Designing a minibinder for a Sphingobacterium universal stress protein

The target is a member of the universal stress protein family from Sphingobacterium, and the sequence used here may be a single domain of it.

Target sequence: MAKATRVLIPSDFTIDSLFFVIESIEQSKAEQLDVILVYGNRSSTSISELLGITLEDQLHDLQSEDFLKACQMICHRYESRKLTIYADILGADNPNYLQHYLKGARIDEVKIPADYQFEKRTRHFFDVAQALLHLKSRAKHIPIVERAGISKTGSNVLADLFFNKKWYVNY

The site centres on a mostly helical stretch of the target from Ser44 to Asp61, which mixes hydrophobic residues (Ile47, Leu50, Leu51, Ile53) with polar and acidic ones. A loop carrying Thr122, Arg123 and His124 completes it.

The binder is a helical protein of 82 residues that begins with no reliably predicted position on the target.

Starting sequence: GEKLTEKEVLEDLEELSKLFINRYKDRIKEKGLSPEKIKKKLKKAFKVLLKENGLDFDSSEGARELYEEFVEKMKEKIKKLQ

A model of the two together, with the target as the first chain:
Amino acid sequence: MAKATRVLIPSDFTIDSLFFVIESIEQSKAEQLDVILVYGNRSSTSISELLGITLEDQLHDLQSEDFLKACQMICHRYESRKLTIYADILGADNPNYLQHYLKGARIDEVKIPADYQFEKRTRHFFDVAQALLHLKSRAKHIPIVERAGISKTGSNVLADLFFNKKWYVNY
Amino acid sequence: GEKLTEKEVLEDLEELSKLFINRYKDRIKEKGLSPEKIKKKLKKAFKVLLKENGLDFDSSEGARELYEEFVEKMKEKIKKLQ
Repeated sequence: MAKATRVLIPSDFTIDSLFFVIESIEQSKAEQLDVILVYGNRSSTSISELLGITLEDQLHDLQSEDFLKACQMICHRYESRKLTIYADILGADNPNYLQHYLKGARIDEVKIPADYQFEKRTRHFFDVAQALLHLKSRAKHIPIVERAGISKTGSNVLADLFFNKKWYVNY
Repeated sequence: GEKLTEKEVLEDLEELSKLFINRYKDRIKEKGLSPEKIKKKLKKAFKVLLKENGLDFDSSEGARELYEEFVEKMKEKIKKLQ
């Protein structure tokens, strides 16, 4: 049984960001893929516990129905790869936190889009991609892969999935 | 990071309260929280957020005034959940 390659991709949970997810899948040689999309949001753990706010509550607030449908359509397109897309929120950006996260989540690869500006969706947003690049400069053997070139594959696939929807042009 | 002002701390509370109210919606069927319990939890949260920023609710008239305005907004939102 082939083991799934676990790929972490920094995300703002927008449909536009899914171009890079598709490009990452298309360029991967792995037979089975788990994609972990992570949004950075510093939060007080004590306040979340006091108010009973869960990770699921936060993800529900950040992930629109259209985003989730897009993720489902991507998983269906790559069903032969047994693709699963997970979402998570990172609560801190310090190197120790990030290193433990990468190890605990058994991340094999980190893929960071070139020249993509992440959307700030919360008051305490932090750029996970920049935090991981900073970790790379201070810690050896971190599996970070930056995409160097620009490909239209992800854009074309995403357009094909939503070919009657005007969200690329008119929304 | 940077220390927040009393107003900025309230803005953090406002963002968190939206998530809290959405959670409360799911609990209405189970009748788990009253408006008074919600106000108590939000007041506690505000006091904790102020302390994390080196501020104190009980010694600041400004913080208390900001909280009172916030509570009035929340009462209206909670009513609309009915």

Each candidate makes its edits to the current lead, the best binder so far. All structures and outcomes here come from computation, so they are plausible predictions that no experiment has checked.

Problem: What do Leu10→Ile and Lys44→Ala do for the starting design?

Solution: Predicted binding is improved, and this candidate becomes the current lead. The binder now takes up a defined position, where its Ala44 grazes target Leu50 and its Ile10 makes no lasting target contact. Removing a long, charged side chain beside a hydrophobic patch may help, but neither edit is tested alone.

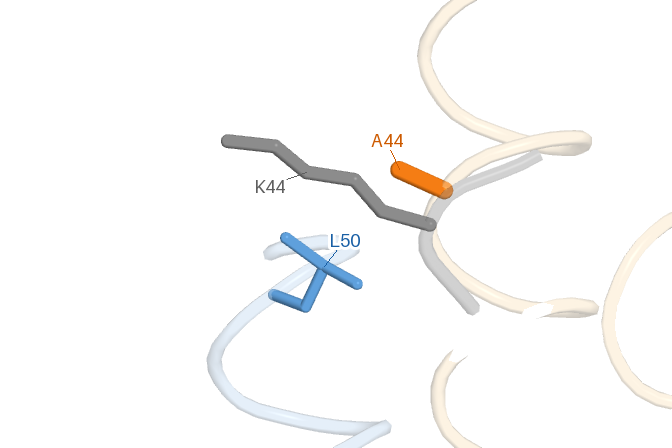
Lys44→Ala beside target Leu50, with the old side chain in gray, the new one in orange and the target in blue. The close-ups each come from a single predicted structure, whose polar contacts are dashed; the text follows the consensus of the predictions, so the two can differ.

Problem: How does the binder respond to Val48→Phe in helix 2?

Solution: The edit is predicted to be deleterious and is dropped. Binder Val48 rests against target Ile47, whereas the phenylalanine version cannot be placed with confidence. A rigid aromatic ring may be too bulky for this spot.

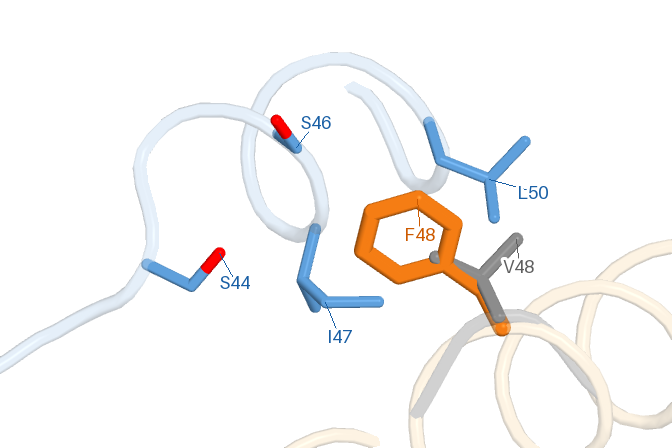
Val48→Phe with target Ser44, Ser46, Ile47 and Leu50.

Problem: What about Val48→Leu at the same position?

Solution: Leucine is predicted to be beneficial and joins the current lead. It keeps the contact with target Ile47 and also reaches Ser46. The position seems to reward more length than valine offers, provided the side chain is slimmer and more adaptable than phenylalanine.

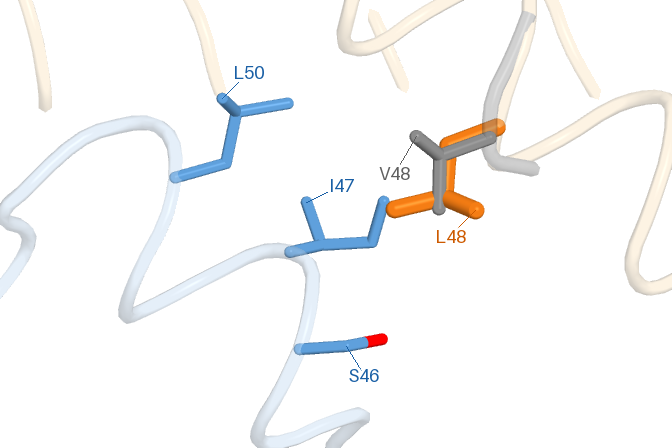
Val48→Leu with target Ser46, Ile47 and Leu50.

Problem: What follows from pairing Arg23→Lys with Leu49→His?

Solution: The pair is predicted to be advantageous, and both edits are kept. Like the arginine, binder Lys23 hydrogen-bonds to the backbone of target Gly52 and lies against Asp57, but it also forms a salt bridge with that aspartate. Binder His49 touches target Ile47, as the leucine does. Elsewhere, binder Leu16 gains contact with target Ile47, while binder Leu19 loses target Gln58. The salt bridge is an appealing explanation, though either edit could be responsible.

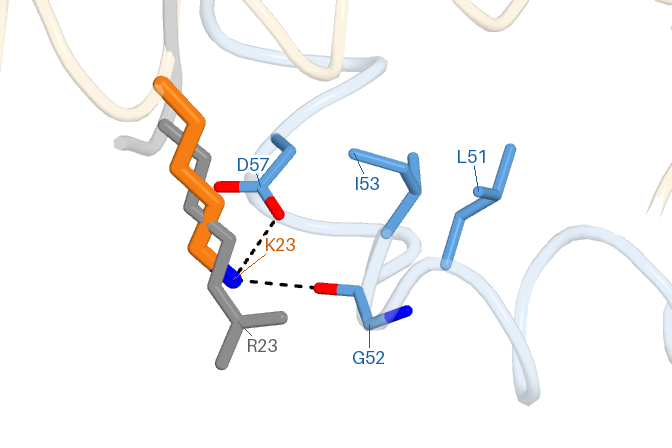
Arg23→Lys with target Leu51, Gly52, Ile53 and Asp57.

Problem: How do Arg27→Lys and Lys31→Gly affect the design?

Solution: Predicted binding is improved, so both pass into the current lead. Neither position, one in helix 1 and one in a loop, holds a target contact before or after, yet binder Leu16 now reaches target Leu51 too. A flexible glycine might let the helices settle differently, but the contacts do not establish a cause.

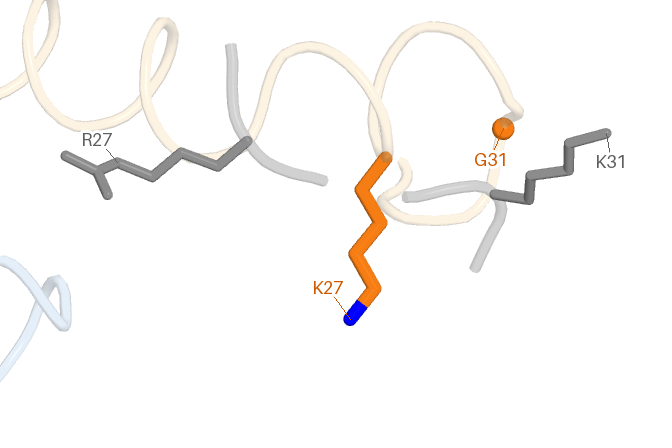
Arg27→Lys and Lys31→Gly, with the old binder laid onto the new pose and no target residue near enough to draw.

Problem: What happens with Glu52→Gln and Glu72→Asp?

Solution: Predicted binding is reduced, and the current lead stands. Binder Glu52 hydrogen-bonds to target Ser44 and Ser46, while glutamine keeps only the bond to Ser46. A carboxylate, with its paired accepting oxygens, probably suits these hydroxyls better. Binder position 72, in helix 3, has no stable target contact in either form, although its edit may contribute.

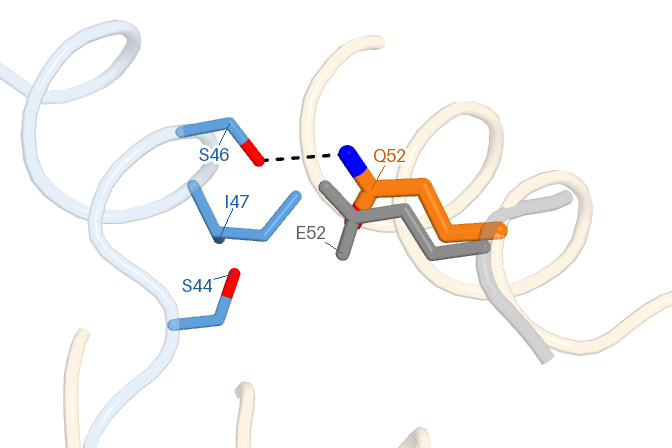
Glu52→Gln with target Ser44, Ser46 and Ile47.

Problem: How does a candidate with Lys3→Leu and Leu13→Met fare?

Solution: It is predicted to be strongly deleterious and is set aside. Neither position engages the target before or after, but contacts vanish elsewhere. Binder Leu16 leaves target Leu51, binder Leu48 leaves target Ser46, and binder Lys41 loses its hydrogen bond to the backbone of target Leu50. This suggests an indirect effect, perhaps through the way the binder's helices fit together.

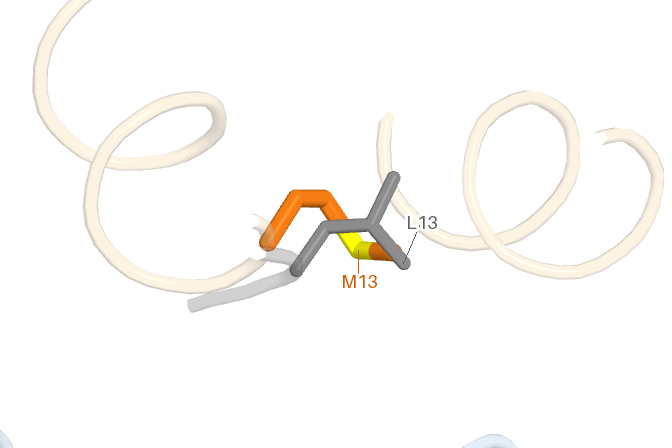
Leu13→Met, with no target residue close enough to draw.

Problem: What is the effect of Glu6→Asp with Val9→Ile?

Solution: Predicted binding is sharply reduced, and neither edit is kept. Both are conservative changes in helix 1, at positions with no persistent target contact. Even so, binder Glu8 loses its backbone hydrogen bond to target Arg123, and binder Asp12 and Leu16 no longer lie against target His124 and Leu51, respectively. A shift in how the helix sits could account for this.

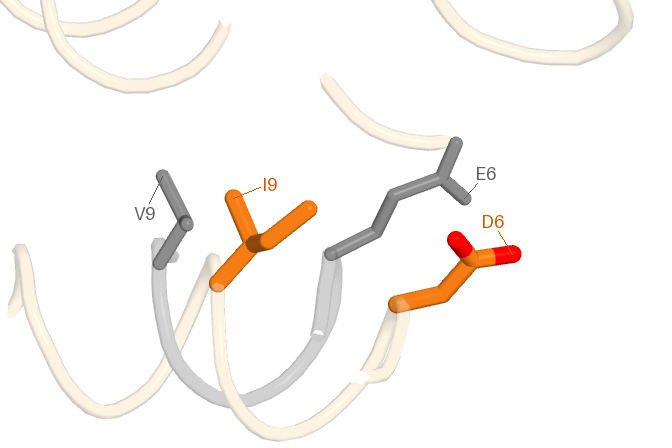
Glu6→Asp and Val9→Ile, with no target residue within drawing range.

Problem: Where do Leu16→Gln and Gly31→Lys take the design?

Solution: Together they are predicted to be highly damaging, and both are discarded. Binder Leu16 nestles against target Ile47 and Leu51 in the current lead, while this candidate has no dependable placement. Earlier leads dock with lysine at binder position 31, so the likelier cause is a polar glutamine facing hydrophobic side chains.

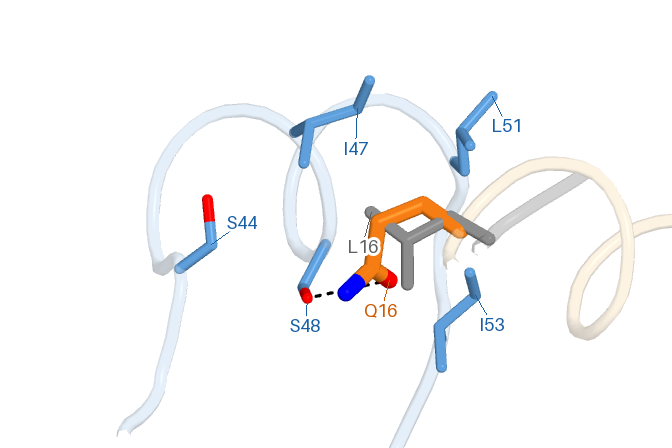
Leu16→Gln with target Ser44, Ile47, Ser48, Leu51 and Ile53.

Problem: What comes of Leu19→Thr together with Ala45→Gly?

Solution: The combination is predicted to be deleterious and is not retained. Binder Thr19 keeps leucine's contacts with target Ile53 and Asp61, adding a contact with Asp57 and a hydrogen bond to Asp61. However, binder Ala45 sits against target Leu51, whereas glycine only skims Ile47 and Leu50. Binder Leu16 and Leu48 also lose target Leu51 and Ile47, respectively. The lost hydrophobic packing may outweigh the polar gains, and glycine may loosen helix 2.

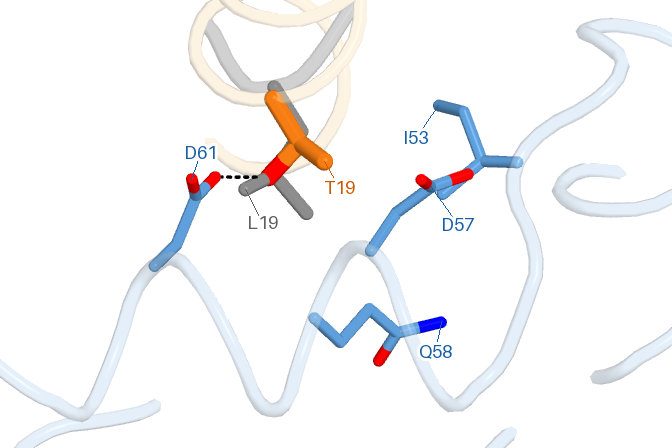
Leu19→Thr with target Ile53, Asp57, Gln58 and Asp61.

Problem: What does Lys23→Tyr do on its own?

Solution: Predicted binding is greatly reduced, so lysine stays. Binder Lys23 bonds to the backbone of target Gly52 and pairs with Asp57; with tyrosine, no convincing complex emerges. Arginine and lysine both support docking here, which suggests a need for a flexible, positively charged side chain.

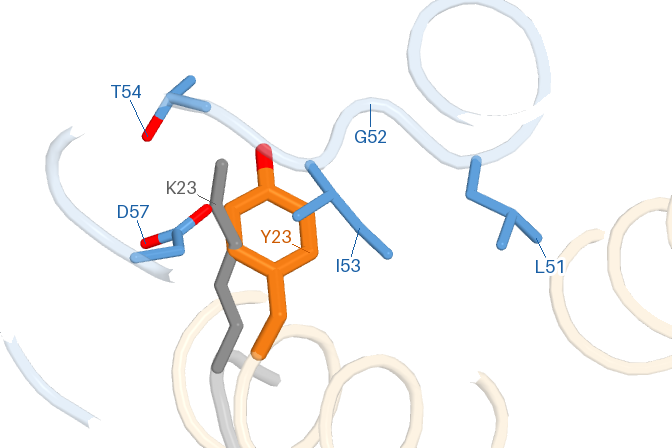
Lys23→Tyr with target Leu51, Gly52, Ile53, Thr54 and Asp57.

Problem: How do Asp12→Glu and Phe20→Met compare with the current lead?

Solution: These edits are predicted to be severely damaging and are left behind. In the current lead, binder Asp12 forms a salt bridge with target Arg123 and a hydrogen bond to His124, while binder Phe20 leans on target Leu51. The edited binder's position is uncertain. Since charge and hydrophobic character are preserved, length or shape probably matters at one or both positions.

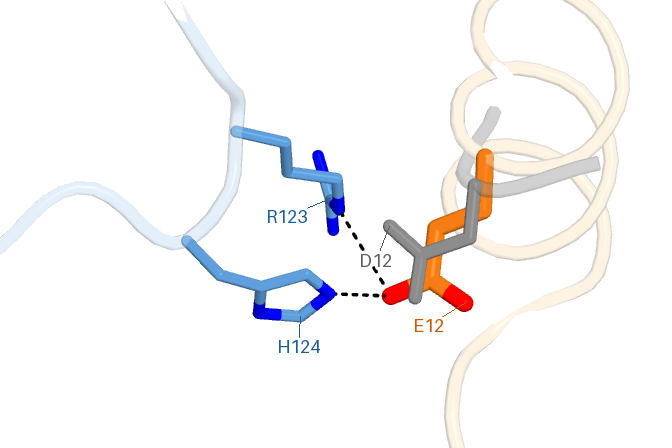
Asp12→Glu with target Arg123 and His124.

Problem: What results from Leu4→Asn and Glu8→Arg?

Solution: Predicted binding is reduced, leaving the current lead in place. Binder Leu4 brushes target His124, a contact that asparagine does not sustain. Binder Glu8 makes a backbone hydrogen bond to target Arg123, which the new arginine only grazes. Repulsion between the arginines is plausible, though the two edits cannot be separated.

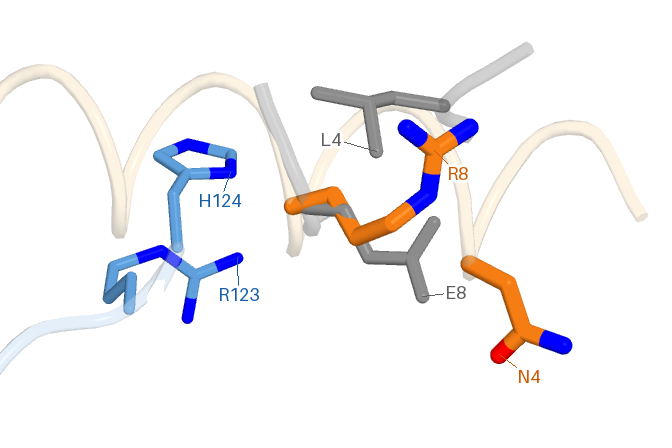
Glu8→Arg and Leu4→Asn with target Arg123 and His124.

Problem: How does the binder take to Glu8→Thr with Glu15→Lys?

Solution: The pair is predicted to be strongly deleterious and is rejected. Binder Glu15 lies along target Thr122 and Arg123 and hydrogen-bonds to the Arg123 backbone, and binder Glu8 engages the same arginine. With both replaced, the binder finds no reliable position. Removing two acids and adding a positive charge probably makes a poor match for this loop.

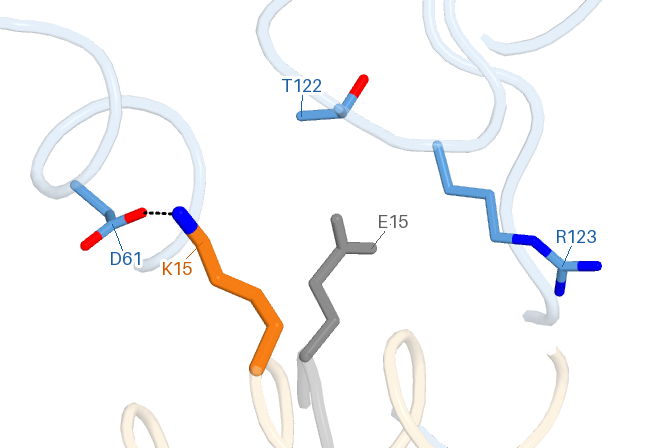
Glu15→Lys with target Asp61, Thr122 and Arg123.

Problem: What happens when Glu15→Thr accompanies Lys23→Tyr?

Solution: Predicted binding is steeply reduced, and neither edit is adopted. The candidate replaces binder residues that hold target Thr122 and Arg123 on one side and Gly52 and Asp57 on the other, and its placement is unresolved. Lys23→Tyr is predicted to be highly damaging alone, so this says little about threonine at binder position 15.

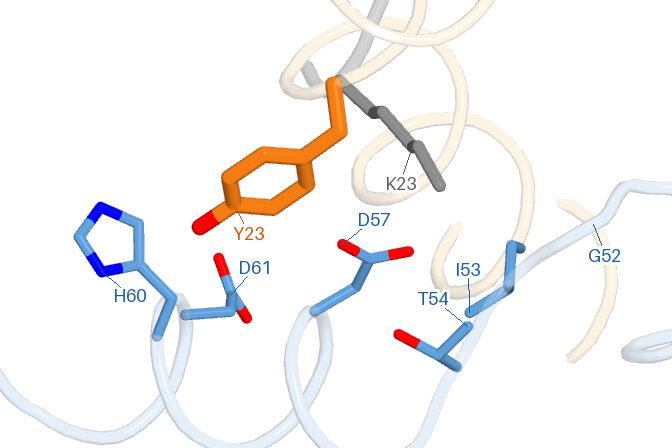
Lys23→Tyr with target Gly52, Ile53, Thr54, Asp57, His60 and Asp61.

The best design overall is the fifth candidate, carrying Leu10→Ile, Arg23→Lys, Arg27→Lys, Lys31→Gly, Lys44→Ala, Val48→Leu and Leu49→His. Its predicted binding is far better than that of the starting design, and its interface is modelled with confidence.

Final sequence: GEKLTEKEVIEDLEELSKLFINKYKDKIKEGGLSPEKIKKKLKAAFKLHLKENGLDFDSSEGARELYEEFVEKMKEKIKKLQ

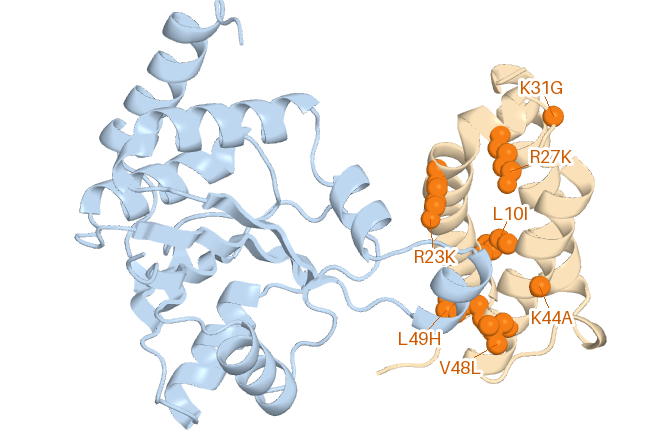
The whole final complex, with the target in pale blue, the binder in pale orange and side chains that differ from the start as orange spheres.

Against this target, the predictions favor a hydrophobic centre with polar partners around it. Binder Leu16, Phe20, Ala45, Leu48 and His49 cover target Ile47 and Leu51, while binder Leu19 meets target Ile53. At binder position 48, leucine is preferred to valine, and valine to phenylalanine.

Around that centre, they favor a flexible positive side chain at binder position 23 for target Gly52 and Asp57, and glutamate at binder position 52 for target Ser44 and Ser46. Binder Lys41 adds a hydrogen bond to the backbone of target Leu50. An acidic run of binder Glu8, Glu11, Asp12 and Glu15 faces the target loop around Arg123.

The predictions argue against tyrosine at binder position 23 and phenylalanine at 48. Less directly, because the evidence comes from paired edits, they disfavor positive charge in the acidic run, a polar residue at 16, smaller side chains at 19 and 45, and reshaped ones at 12 and 20. Even mild edits early in helix 1 call for care, since they can disturb the modelled interface without touching the target.